# Reviewing nanobody variants against a RelE/ParE family toxin

Target, a type II toxin-antitoxin system RelE/ParE family toxin from Paraburkholderia: MVQMKCKLLILEEAQEDTKDLRRYILKSFGAETWKQTSAQLANTFGNIRQFPQSGYVPAELSDFGGLNFREALSGQNRVIYEVRDGTIYIHVVTDTRRDLRTLLQKRLLRSR

Starting nanobody (VHH): QVQLQESGGGLVQPGGSLRLSCAASGRNFSGYAMSWFRQAPGKEREFVATASQLEGLTFYADSVQGRFTVSRDNAKNTVYLQMNSLKPEDTAVYYCAIGRTITTSLDYDYWGQGTQVTVSS

The site spanned a target strand, Lys7 to Ile10, and neighboring helical surfaces. The binder's CDR3 lay along the strand, where its Ile102 made a backbone-to-backbone hydrogen bond with target Leu8. CDR2 reached target Ile10, Gln15, Thr18, Arg22, Ala42 and Phe45. Residues are numbered sequentially along each chain, without an antibody numbering scheme.

All structures and binding effects described here were computed, and none was measured.

## 1. Gly31 to Ala

The first edit examined was Gly31 to Ala in CDR1, and predicted binding was essentially unaffected. Glycine had grazed target Gln15, and alanine also brushed Glu12. A methyl group at the rim probably buried too little surface to matter. The edit was set aside.

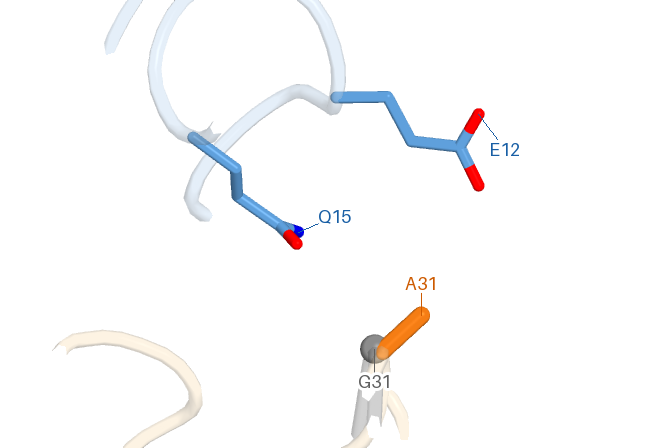
Gly31 to Ala near target Glu12 and Gln15, with the old side chain gray, the new one orange and target residues blue. Only one of the repeated predictions is pictured each time, with dashes for its possible hydrogen bonds; some don't hold up in repeat predictions, and the text doesn't count them.

## 2. Glu55 to Trp

Changing Glu55 to Trp in CDR2 was predicted to make the nanobody bind worse. Glutamate had rested against target Arg22 and formed a salt bridge with it. Tryptophan lay against target Trp34 instead, and binder Phe59 lost contact with target Leu8. The aromatic contact apparently could not replace the charge pair, and Glu55 stayed.

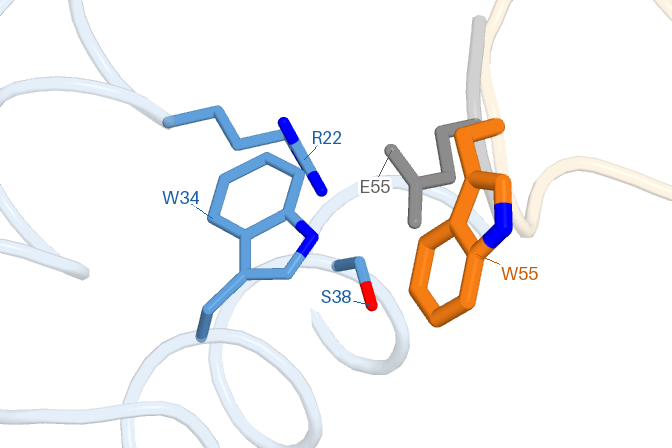
Glu55 to Trp beside target Arg22, Trp34 and Ser38.

## 3. Gly31 to Ala and Leu54 to Ile

The effect of combining Gly31 to Ala with Leu54 to Ile was that predicted binding grew stronger. In CDR2, isoleucine kept leucine's contacts with target Ile10, Gln15 and Thr18, while binder Leu57 gained one with target Leu41. Ala31 again only skimmed the rim.

Since Ala31 alone had been neutral, Ile54 was the probable cause, perhaps because branching nearer the backbone fitted this surface better. Both edits were carried forward as the best design so far.

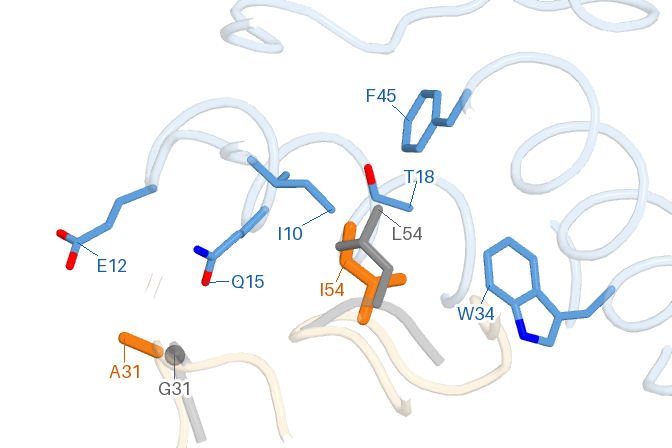
Leu54 to Ile and Gly31 to Ala, with target Ile10, Glu12, Gln15, Thr18, Trp34 and Phe45.

## 4. Ile54 to Trp

With Ile54 to Trp, predicted binding deteriorated sharply relative to the best design so far. Tryptophan kept target Gln15 and Thr18 but left Ile10 for Lys19 and Arg22, and the binder shifted. Binder Gln53, Leu57 and Phe59 lost their respective contacts with target Gln15, Phe45 and Leu8.

New contacts, including a salt bridge from binder Asp62 to target Lys5, did not compensate. The indole was probably too large for this space, so Ile54 remained.

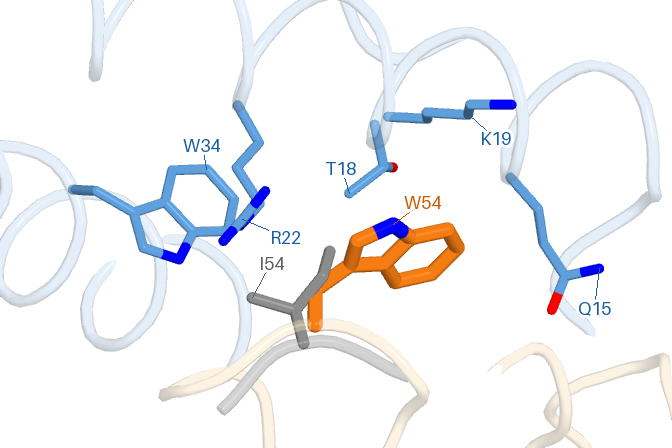
Ile54 to Trp near target Gln15, Thr18, Lys19 and Arg22, with the old binder laid onto the new pose.

## 5. Gly56 to Asp

The Gly56 to Asp variant was judged about equivalent in predicted binding. This CDR2 glycine had made a backbone hydrogen bond with target Ser38, whereas aspartate bonded to target Trp34. One polar interaction seemed to offset the other, and glycine was retained.

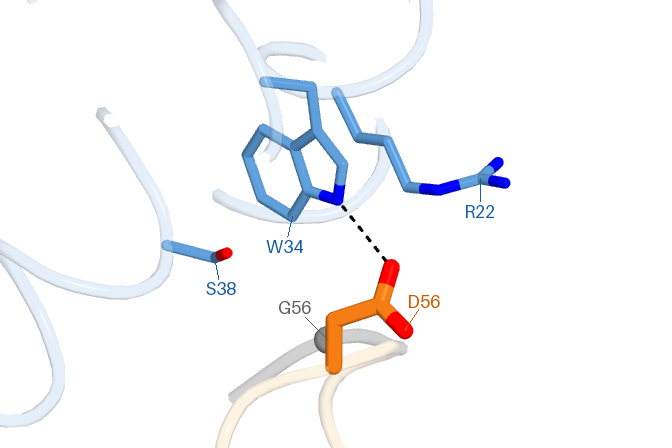
Gly56 to Asp with target Arg22, Trp34 and Ser38.

## 6. Ile102 to Tyr and Asp107 to Glu

Two CDR3 edits, Ile102 to Tyr and Asp107 to Glu, were examined together, and predicted binding was greatly diminished. Tyrosine leaned on target Ile10, giving up isoleucine's packing and backbone bond with Leu8. Glutamate kept the salt bridge to target Lys7 but lacked aspartate's packing there.

The pose moved, and CDR2 lost contacts with target Leu8, Ile10 and Gln15. Broken strand pairing was a plausible cause, although neither edit was tested alone. Neither was kept.

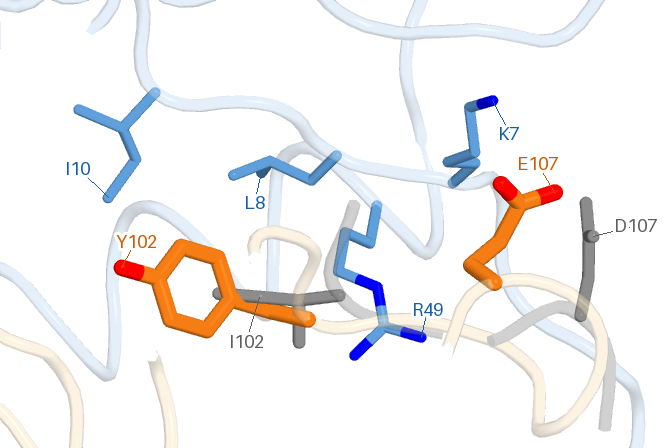
Ile102 to Tyr and Asp107 to Glu, with target Lys7, Leu8, Ile10 and Arg49.

## 7. Ser52 to Glu

Changing Ser52 to Glu in CDR2 was predicted to make the nanobody bind far worse. Serine had only just reached target Ile10, and the variant gave no reliable complex whose contacts could be read. A longer, charged side chain may have had no room beside the hydrophobic strand residues. Serine stayed.

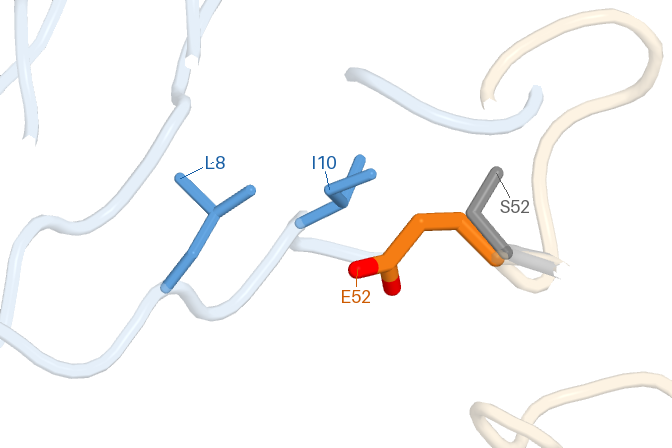
Ser52 to Glu near target Leu8 and Ile10, with the variant laid onto the earlier design's pose.

## 8. Thr104 to Glu

The effect of Thr104 to Glu in CDR3 was to strengthen predicted binding. Threonine had made only glancing contact with target Met4 and Arg49, whereas glutamate formed a salt bridge with Arg49. Its extra reach and negative charge probably turned a near miss into a useful pairing. This became the best design so far.

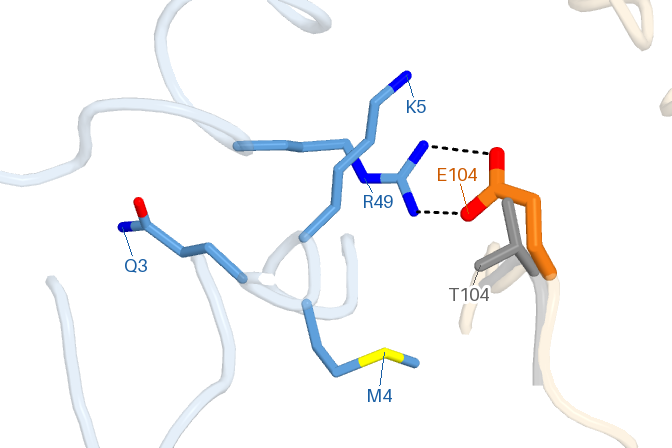
Thr104 to Glu with target Gln3, Met4, Lys5 and Arg49.

## 9. Ser52 to Gly

With Ser52 to Gly, modelled binding persisted about unchanged. Glycine had no consistent target contact. Binder Ile54 traded target Ile10 for Gln15, and binder Phe59 slipped off target Leu8. Serine's side chain thus seemed to contribute little, but removing it offered no gain, and it was retained.

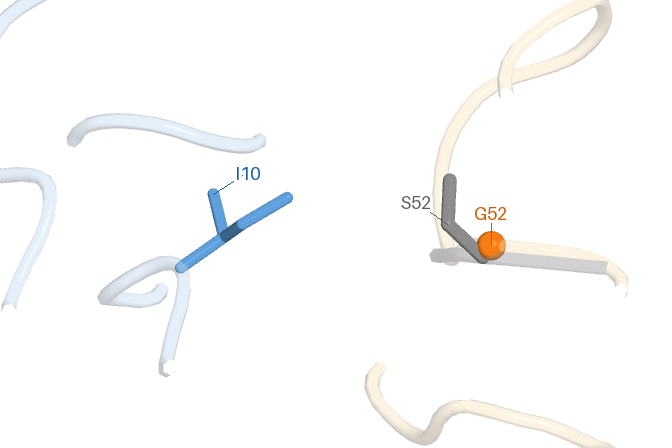
Ser52 to Gly beside target Ile10.

## 10. Ser52 to Arg

The Ser52 to Arg variant was judged far worse in predicted binding. Serine's light touch on target Ile10 gave way to a complex too uncertain to interpret, and the edit was dropped. With long side chains of either charge disfavored and glycine tolerated, this position appeared to have little room for bulk or buried charge.

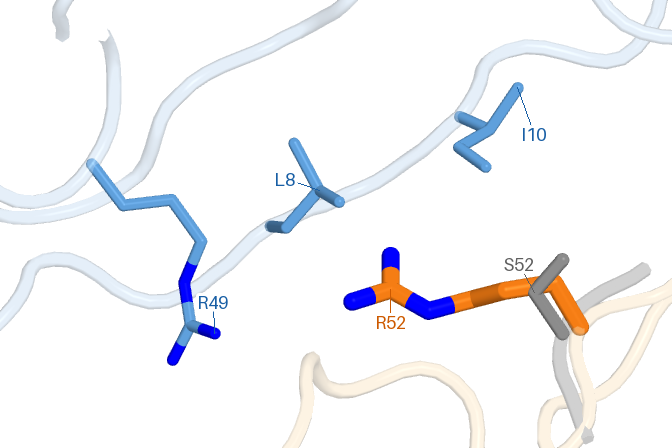
Ser52 to Arg near target Leu8, Ile10 and Arg49, with the variant laid onto the earlier design's pose.

## 11. Leu57 to Trp

Next examined was Leu57 to Trp in CDR2, which diminished predicted binding. Leucine had sat against target Leu41, Ala42 and Phe45. Tryptophan left Leu41 and spread onto Leu8 and Ile10.

Meanwhile, binder Gly56 lost its backbone bond with target Ser38, and binder Phe59 lost target Leu8 and Ala42. The large ring probably made its contacts at its neighbors' expense, and it was not adopted.

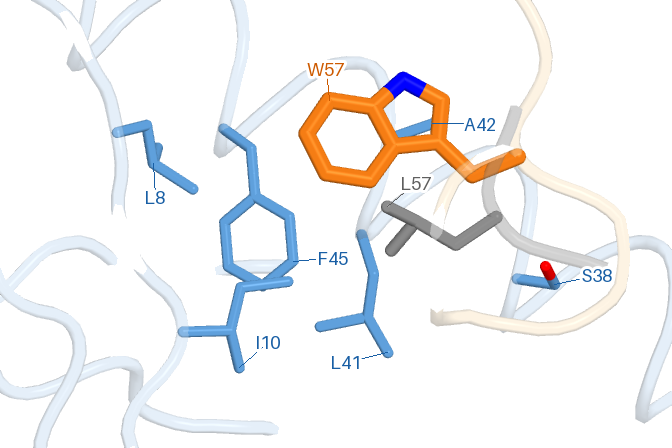
Leu57 to Trp among target Leu8, Ile10, Ser38, Leu41, Ala42 and Phe45.

## 12. Gln53 to Arg

Changing Gln53 to Arg in CDR2 was computed to make the nanobody bind far worse. Arginine kept glutamine's contact with target Gln15 and added a salt bridge to Glu12. Binder Ile54 gained target Gln15, while binder Phe59 lost target Leu8. These changes did not explain so large a decline. Gln53 stayed.

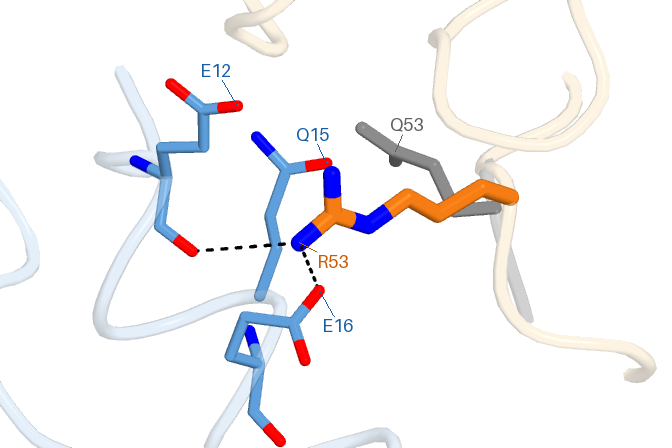
Gln53 to Arg near target Glu12, Gln15 and Glu16, with the old binder laid onto the new pose.

## 13. Ser30 to Gly

Ser30 to Gly in CDR1 was expected to leave binding neither stronger nor weaker. Both residues merely grazed target Gln15, suggesting that this position was too peripheral to matter much. The edit was not carried forward.

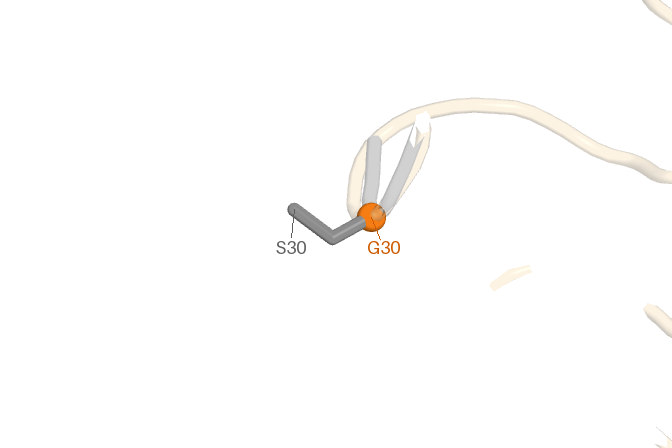
Ser30 to Gly, with no target residue close enough to be drawn.

## 14. Gln53 to Leu

With Gln53 to Leu, computed binding deteriorated greatly. Leucine kept target Gln15 and added Ile10, but binder Gly56 lost its backbone bond with target Ser38. Both a charged and a hydrophobic replacement had now fared badly despite gaining a contact. Glutamine's neutral, polar side chain may have suited the loop's position, though the contacts left the reason unclear. It was retained.

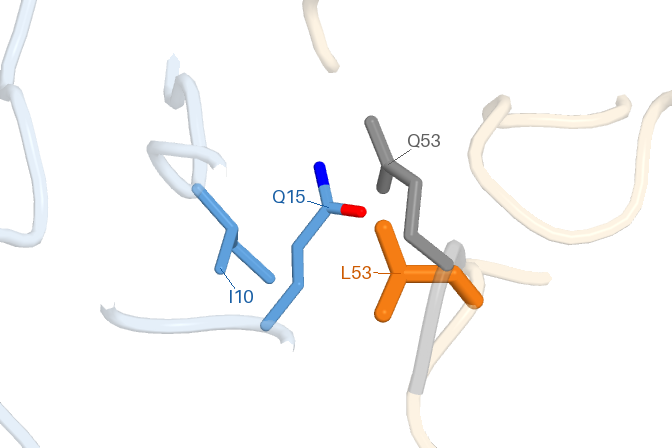
Gln53 to Leu with target Ile10 and Gln15.

## 15. Phe59 to Tyr and Arg100 to Thr

The variant combining Phe59 to Tyr in CDR2 with Arg100 to Thr in CDR3 was judged roughly equivalent in predicted binding. Tyrosine stayed against target Ala42 and hydrogen-bonded to its backbone, but gave up Leu8 and Phe45. Threonine lost arginine's salt bridge to target Glu12 and only brushed Leu8 and Leu9.

Target Ser38 gained packing from binder Leu57 but lost its bond with binder Gly56. Gains and losses may have cancelled, and the edits' separate effects remained unknown. Neither was kept.

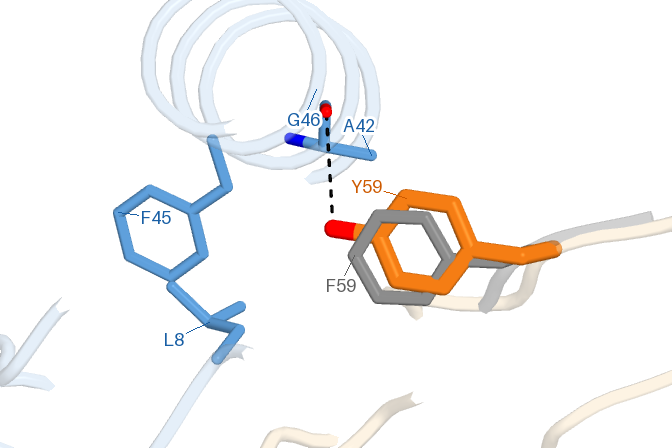
Phe59 to Tyr with target Leu8, Ala42, Phe45 and Gly46.

## 16. Leu57 to Asn

Here the edit was Leu57 to Asn, and predicted binding was enhanced. Asparagine gave up target Leu41 and Phe45, kept Ala42 and gained a backbone hydrogen bond with Ser38. Binder Glu55 stopped packing against target Arg22 but gained hydrogen bonds with Trp34 and Ser38. Binder Phe59 again lost target Leu8, so that loss alone did not signal a poorer design.

A compact polar residue probably let CDR2 settle into hydrogen bonds along this helix, which bulky tryptophan had not allowed. The edit was kept.

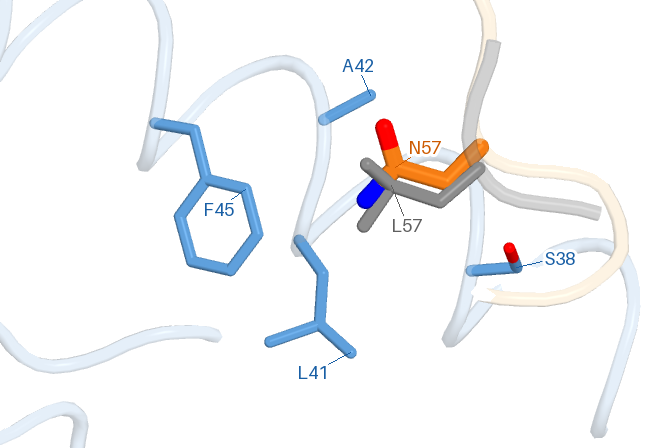
Leu57 to Asn with target Ser38, Leu41, Ala42 and Phe45.

## The resulting design

The best design overall carried Gly31 to Ala, Leu54 to Ile, Leu57 to Asn and Thr104 to Glu. It was predicted to bind far better than the starting nanobody, with a confidently modelled interface.

Final sequence: QVQLQESGGGLVQPGGSLRLSCAASGRNFSAYAMSWFRQAPGKEREFVATASQIEGNTFYADSVQGRFTVSRDNAKNTVYLQMNSLKPEDTAVYYCAIGRTITESLDYDYWGQGTQVTVSS

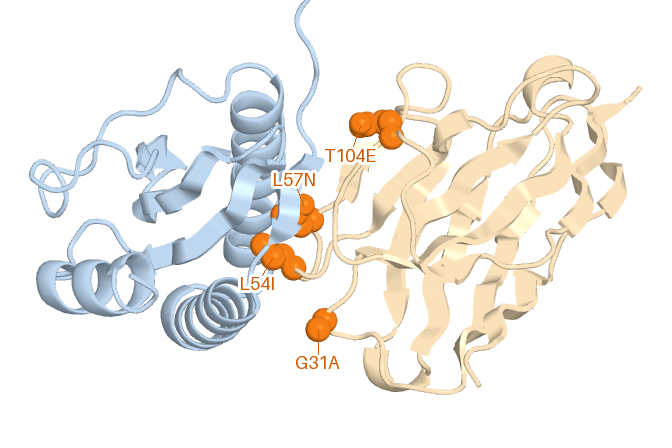
The whole final complex, with the target pale blue, the binder pale orange and side chains that differ from the start as orange spheres.

## What the target wants from a binder

The predictions favored a CDR3 lying along the target strand, with binder Ile102 paired to Leu8 and binder Thr101 and Thr103 against Leu9 and Lys7. Acidic binder residues met the surrounding positive charges: Glu55 at target Arg22, Glu104 at Arg49 and Asp107 at Lys7.

In CDR2, they favored a small residue at 52, glutamine at 53 and a compact, branched hydrophobe at 54, where isoleucine finally contacted target Ile10, Thr18, Trp34 and Phe45. Binder Glu55, Gly56 and the small, polar Asn57 supplied hydrogen bonds around target Trp34 and Ser38, while binder Phe59 covered target Ala42 and Phe45. Small edits in CDR1 mattered little.

The predictions argued against tryptophan at binder positions 54, 55 or 57, long charged residues at 52, and arginine or leucine at 53. They also cautioned against disturbing the strand pairing, or counting an added contact as a gain before checking its neighbors.